# A helical minibinder against a DUF3168 protein

Our starting design is a 69-residue helical minibinder that lies across the strands and neighbouring loops of its target, a DUF3168 domain-containing protein from Bacteroidota. Every structure and outcome here comes from calculation, and none has been measured.

The target: MVIQHSTFNIQHSQIMIGKTITTILNSDASITADVADRIYPISSLAEGTPSIYYIIKFLQGNVKNGLGNAEWEITIMTMCNDYDSAWDLSFRIKEAFEMKLSQMVGTVKIVNVKDVTIEDEFEFNANETFGTLIKIRLKTNTLTA

The starting binder: MKKELKARLKELLKTSDDPEEILEFLEEIVEDNPEKAELYEEFKKSPDAKSPIDLGIIMAFFVFSFDDD

The two are predicted to dock like this:
């Protein structure tokens, strides 16, 4: 079925993009100084702050066997112990992605990084935990698997 | 609608320490959106996502990441 084949190609490409996201974030010392390795996809939540959570939405693309051009909406949430830390972390995330424009991250070329906006802030659990929400529109070309 | 959900989400996350309250709001959101219902079902299979903070993160993603007016 065409639908099942398309789903497999998108799912495979999402795994590659998840690795791309975590590589970008883990490569930035200013980010890892705060979150260490606490960078999680939404499906794999864990305890601890500061931390970063992300979700990947496929927007469009010509993906075959995990290769090719695609456009993604990446949503990232920071989780910190105060608002200043959450906002500071969100700006470091924005810079980390923008610095990868036109570069390779593993086998994935970052073709475009746009609409990187910090869209909102949240307070959790009676002022104990604070987060920011960042949207990134990412255009990629996966050159090899 | 998005503004109303956003305001309700922020108030719930700020005041609630009860995972069941967060789950009820999540179920209300997914009733109107099949795409979110699929993600919610995958989340329900996870053994670790039961704290109010974990559920709040998922709820924020449901409200802000998948709806674009």
């Amino acid at each position: 079925m065409v639908i099942q084949h398309s789903t497999f190609n998108i799912q495979h490409s999402q795994i590659m993009i998840g690795k791309t996201i975590t590589t970008i974030l883990n490569s930035d010392a200013s980010i890892t100084a705060d979150v260490a390795d606490r960078i999680y996809p939404i499906s794999s939540l864990a305890e601890g702050t500061p931390s970063i959570y992300y979700i990947i939405k496929f927007l469009q693309g010509n993906v075959k066997n995990g290769l090719g051009n695609a456009e993604w909406e990446i949503t990232i949430m920071t989780m910190c112990n105060d608002y200043d830390s959450a906002w500071d972390l969100s700006f470091r995330i924005k810079e980390a992605f923008e610095m990868k424009l036109s570069q390779m991250v593993g086998t994935v070329k970052i073709v475009n990084v746009k609409d990187v906006t910090i869209e909102d802030e949240f307070e959790f659990n009676a002022n104990e935990t604070f987060g920011t929400l960042i949207k990134i529109r990412l255009k990629t070309n996966t050159l090899t698997a | 609608m998005k503004k109303e959900l956003k305001a309700r989400l922020k108030e719930l996350l700020k005041t609630s320490d009860d995972p069941e309250e967060i789950l009820e709001f999540l179920e209300e959101i997914v009733e109107d959106n099949p795409e979110k219902a699929e993600l919610y079902e995958e989340f329900k299979k996870s053994p670790d996502a039961k704290s109010p903070i974990d559920l709040g993160i998922i709820m924020a993603f449901f409200v802000f990441s998948f709806d674009d007016d």

Binder helix 4 lays I57, I58 and F61 on a largely hydrophobic patch that includes the target's I42, Y53, I55 and M77. Helix 1 follows target residues D120 to A126, pairing its K10 with D120 and making backbone hydrogen bonds. We compare each mutant with the best design so far, which we call the reference.

## L13P and A49E

This mutant ranks lower than the start and has no reliable predicted placement. Binder L13 had covered target F122 and F124 and bonded to the N125 backbone, while binder A49 only grazed target L45. Proline may distort helix 1, though we cannot separate the two changes.

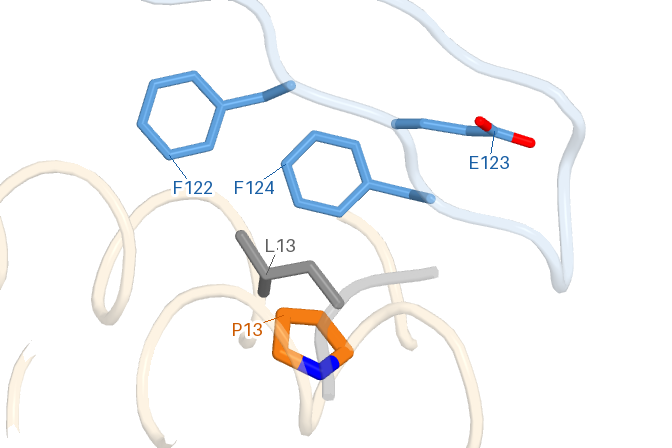
L13P beside target F122, E123 and F124, with the old side chain gray, the new one orange and target residues blue. Throughout, dashed lines are the polar contacts of just the one model drawn; the text counts only contacts that most of the models share.

## F43Y and S46D

Predicted binding is weaker. The original residues only brush target L45 and S43, respectively, and the mutant cannot be placed with confidence, so the contacts offer little explanation.

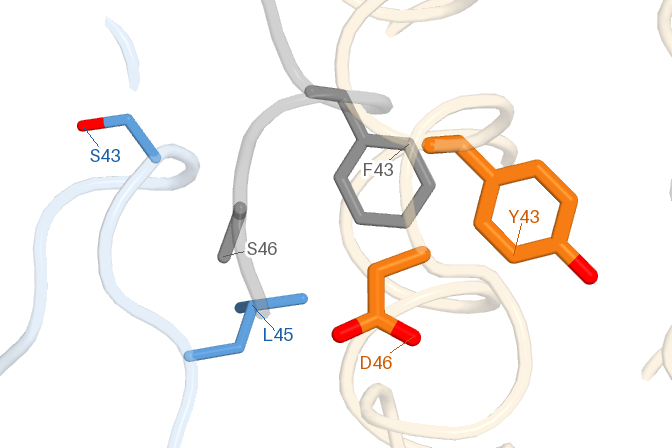
F43Y and S46D, overlaid on the earlier pose, near target S43 and L45.

## F61Q

The calculation disfavors this change. The binder's ring had nestled among target I42, Y53, Y54, I55, T75, I76 and M77. With glutamine, no convincing complex emerges, probably because a polar amide is a poor match for that hydrophobic surface.

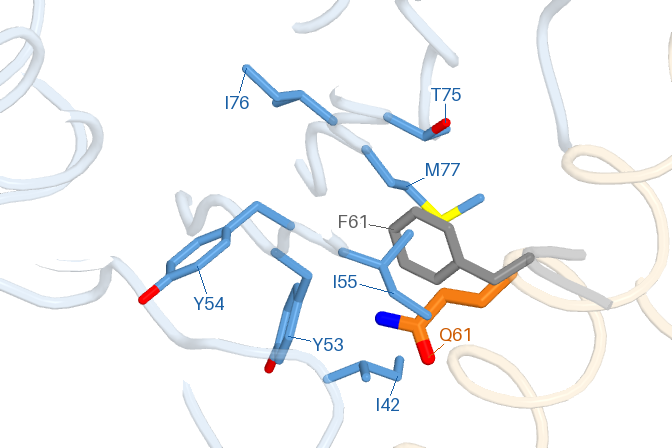
F61Q, overlaid on the earlier pose, among target I42, Y53, I55 and M77.

## S46A

The ranking is essentially unchanged, so the start remains our reference. This loop serine hardly reached target S43, and alanine makes no lasting contact.

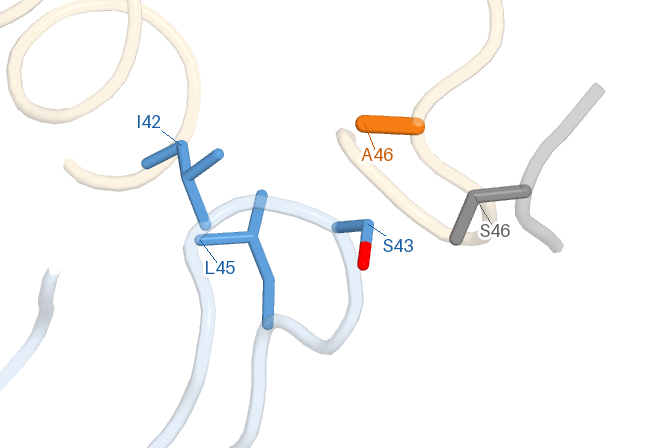
S46A near target I42, S43 and L45.

## I53F, F64Y and S65A

Predicted binding is stronger, and this mutant becomes the reference. Where binder I53 touched target T129, phenylalanine also reaches M79 and N127. Binder Y64 keeps the ring against target F122 and L133 and adds a hydrogen bond to D120, so tyrosine seems suited to this border between greasy and charged surface. At position 65, a hydrogen bond to target T75 gives way to a backbone bond to target K57. We cannot credit any one change.

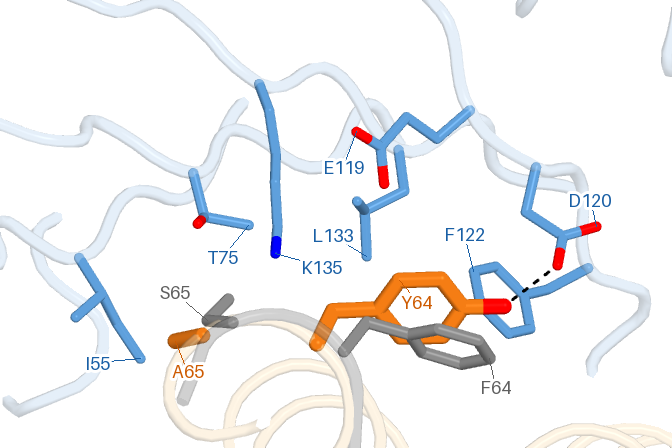
F64Y and S65A with target T75, D120, F122 and L133.

## S16E and A60I

This pair ranks about level with the reference and is not kept. Isoleucine extends position 60's packing from target M77 and F122 to F124, while E16 loses serine's faint touch on target N125 and A126. Binder K14 also loses its backbone bond to target E123, so gains and losses may cancel.

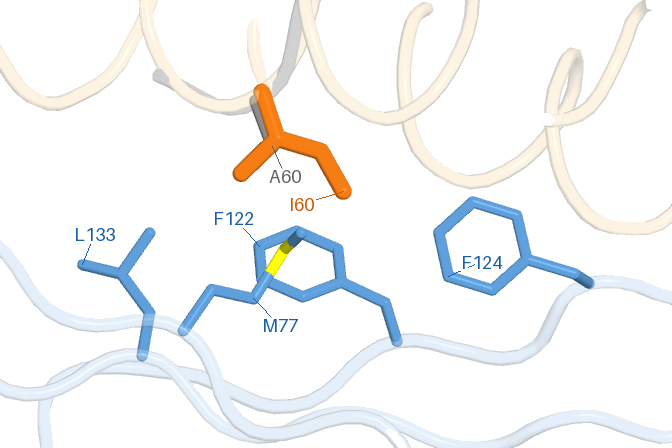
A60I facing target M77, F122, F124 and L133.

## L13I

The mutant underperforms in silico. Isoleucine keeps leucine's contacts with target F124 and N125 and even adds F122, although binder A65 loses its backbone bond to target K57. Perhaps branching next to the backbone suits this helical position less well.

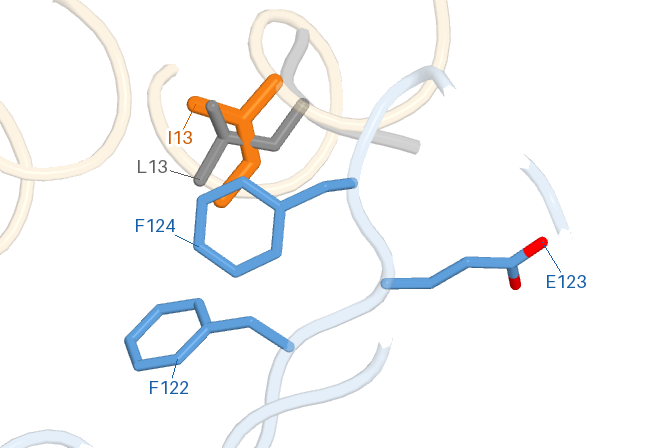
L13I beside target F122, E123 and F124.

## D17K and F53L

Together these are expected to reduce affinity. Binder residue 17 shifts from target A126 to N125. Leucine at 53 touches only target A126, giving up the ring's contacts with M79, N127 and T129. That lost reach is a plausible cause, but the charge reversal may also matter.

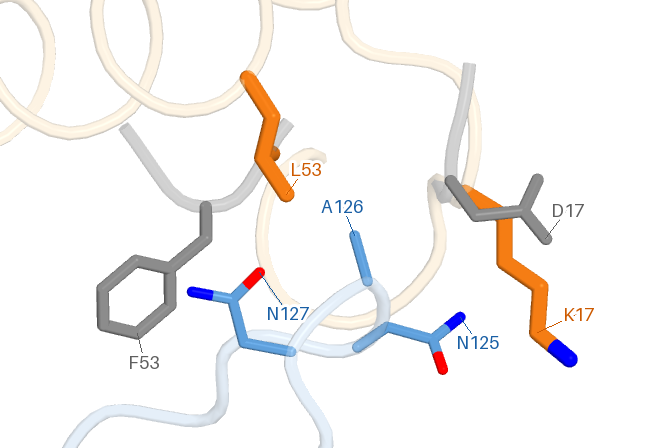
F53L and D17K near target N125, A126 and N127, with the old binder overlaid on the new pose.

## F43I, A60W and A65Y

This mutant ranks far lower, and its placement is uncertain. In the reference, binder F43 rests on target L45, A60 sits against target M77 and F122, and the A65 backbone bonds to target K57. Large rings in place of both alanines may simply crowd the interface.

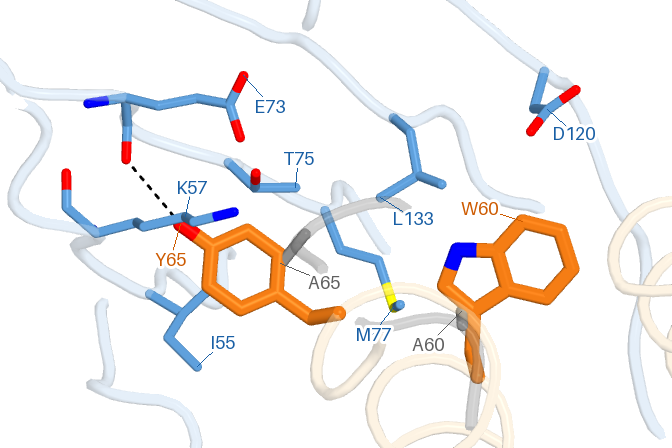
A60W and A65Y amid target I55, K57, T75, M77 and L133.

## I22F

Predicted binding is much stronger, giving us a new reference. Yet neither residue at this helix 2 position makes steady contact with the target. Elsewhere, binder F53 trades target T129 for E47, and binder F43 leaves target L45. These shifts hardly explain the gain; the ring might improve the binder's internal packing.

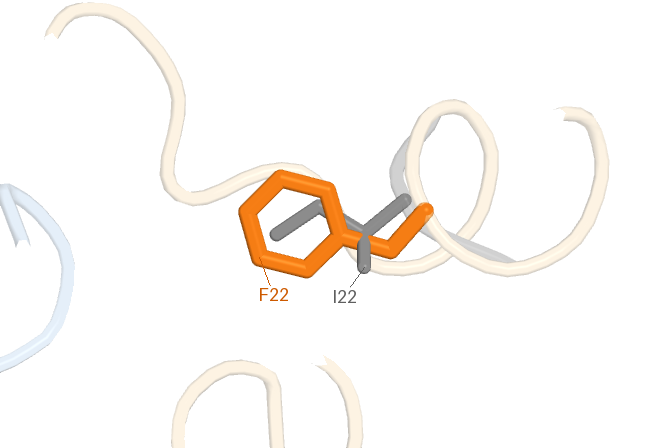
I22F, with no target residue close enough to draw.

## D48G and A60T

The calculation favors this pair, and we carry both forward. Loop position 48 has no stable target contact before or after. Binder A60 by now only skims the surface, whereas threonine settles against target M77 and F122. A modest increase in size may fill a gap, although glycine could also help by relaxing the loop.

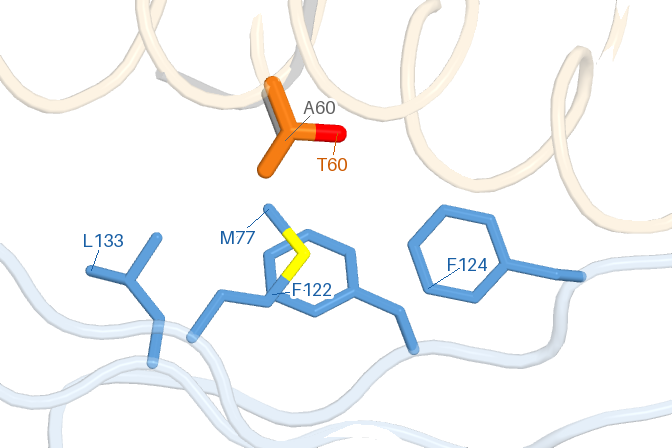
A60T facing target M77, F122, F124 and L133.

## L13I and F66Y

This combination ranks lower. Binder I13 again adds contact with target F122, and Y66 lies on target I55 and K57 just as phenylalanine did. Elsewhere, binder I58 leaves target L45, and the salt bridge from binder E35 to target K57 disappears. Either loss may contribute.

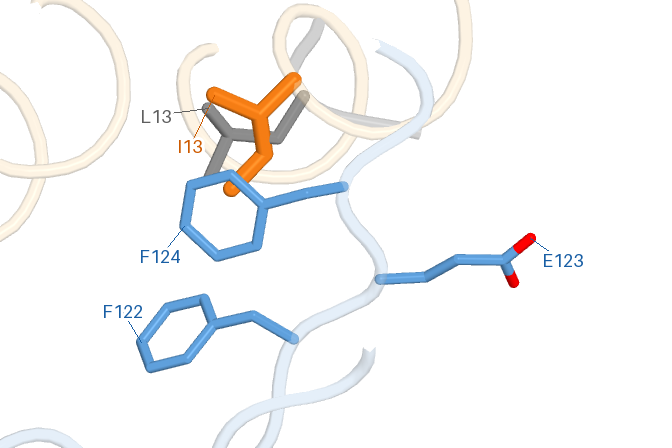
L13I against target F122, E123 and F124.

## T60K

Predicted binding is much weaker. Lysine retains threonine's contacts with target M77 and F122 and also reaches L133. But all of these are hydrophobic, so the likely cost is a positive charge partly withdrawn from water with no partner to compensate.

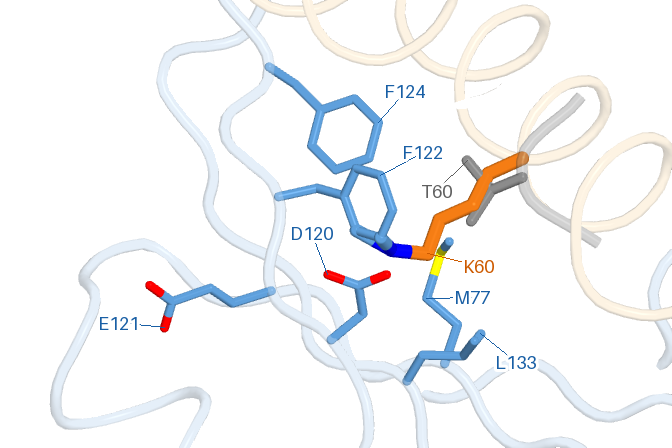
T60K among target M77, D120, F122 and L133.

## L13I, K14R and S46A

The calculation strongly disfavors this mutant. Arginine reproduces lysine's packing and backbone bond with target E123, I13 again adds target F122, and A46 stays out of steady contact. Farther away, binder E35, P52 and F53 lose target K57, A126 and E47, respectively. The binder may sit differently, but the local contacts don't explain so large a drop.

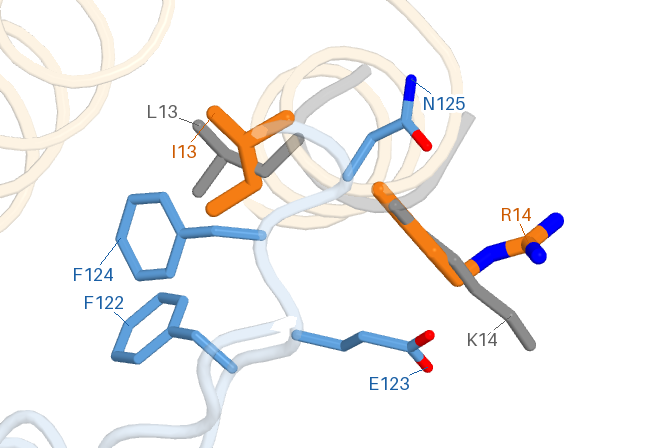
L13I and K14R along target F122 to N125.

## D32N and F66Y

These changes underperform in silico. Binder position 32 has no steady target contact either way. At 66, tyrosine keeps target I55 but loses K57, which also loses its salt bridge with binder E35. Both mutants carrying Y66 have fallen behind, though neither isolates it.

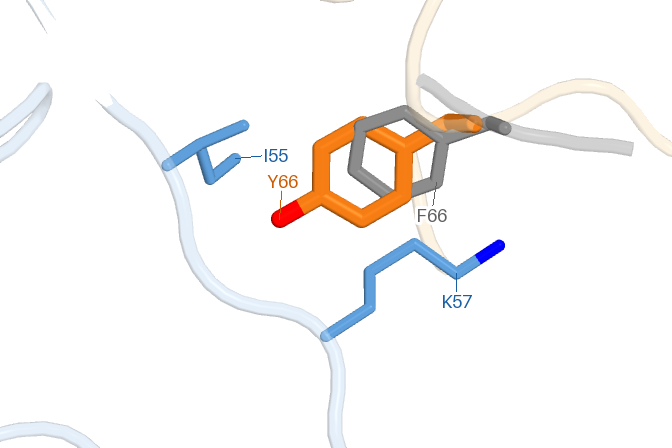
F66Y beside target I55 and K57.

## D17K and S46A

Affinity is expected to fall. Binder K17 adds target N125 to the existing A126 contact, and A46 just grazes target S43. Meanwhile binder P52 leaves target A126, and binder E35 loses its salt bridge. Since S46A alone was neutral earlier, the charge reversal is the likelier cause.

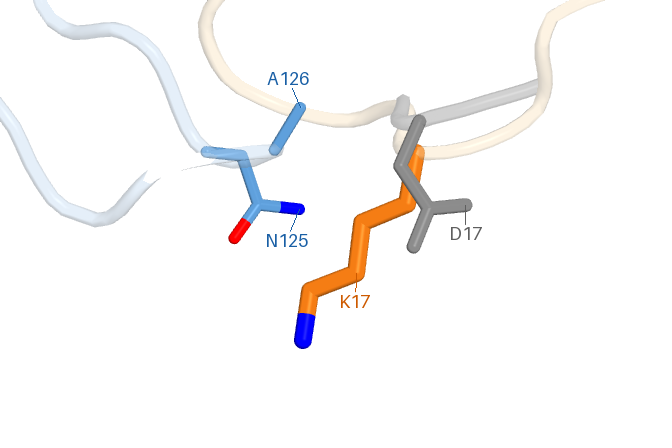
D17K near target N125 and A126.

## A65E

This single change ranks far below the reference. Alanine rested against target T75. Glutamate hydrogen-bonds to that threonine and touches target K57, but it also brings its negative charge close to target E73. Repulsion, along with binder F66 losing target I55, probably outweighs the new bond.

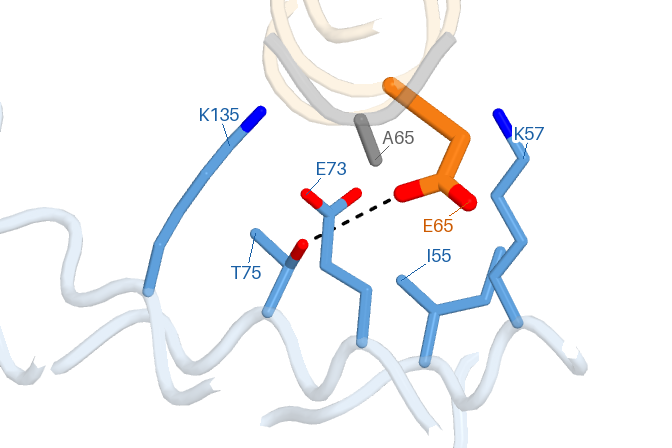
A65E among target I55, K57, E73, T75 and K135.

## L13T, F53L and F61L

Predicted binding weakens. Binder T13 keeps leucine's contacts and adds a hydrogen bond to the target's E123 backbone. Binder L53 retains target N127 and gains F124 but gives up E47, Y53 and M79, while binder L61 loses target Y54. Leucines probably cover this surface less fully than rings, though the three effects are entangled.

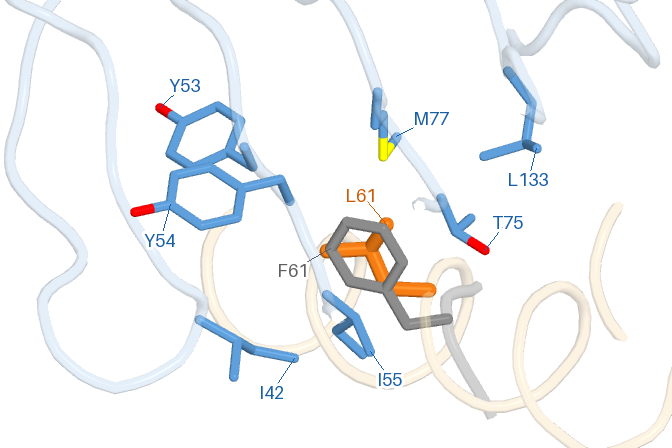
F61L among target I42, Y53, Y54, I55 and M77.

## I22F, D48G, I53F, A60T, F64Y and S65A together

The best design overall is the reference carrying these six changes. It ranks far above the start, and its interface is predicted with confidence.

Its sequence: MKKELKARLKELLKTSDDPEEFLEFLEEIVEDNPEKAELYEEFKKSPGAKSPFDLGIIMTFFVYAFDDD

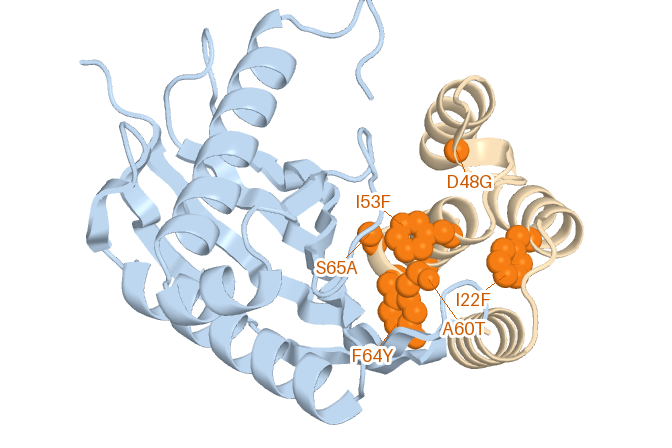
The whole final complex, with the target pale blue, the binder pale orange and side chains that differ from the start as orange spheres.

So what does this target want? The predictions favor a hydrophobic face on binder helix 4, with F61 on the patch around target Y53 and I55, supported by binder I57, I58 and the nearby loop's F66. They favor designs with an aromatic ring at 53 reaching target M79 and N127, and a tyrosine at 64 bonding to target D120.

On helix 1, the favored design pairs K10 with target D120, keeps leucine at 13, and makes backbone bonds to target E123 and N125. Binder E35 offers an acid to target K57. Away from the interface, phenylalanine at binder position 22 is strongly preferred to isoleucine.

Small, uncharged side chains fare well at binder positions 60 and 65, here threonine and alanine. The predictions argue against glutamine at 61, isoleucine at 13 and, less certainly, lysine at 17. Above all, they disfavor lysine at 60, glutamate at 65 beside target E73, and probably bulky rings at that pair of positions.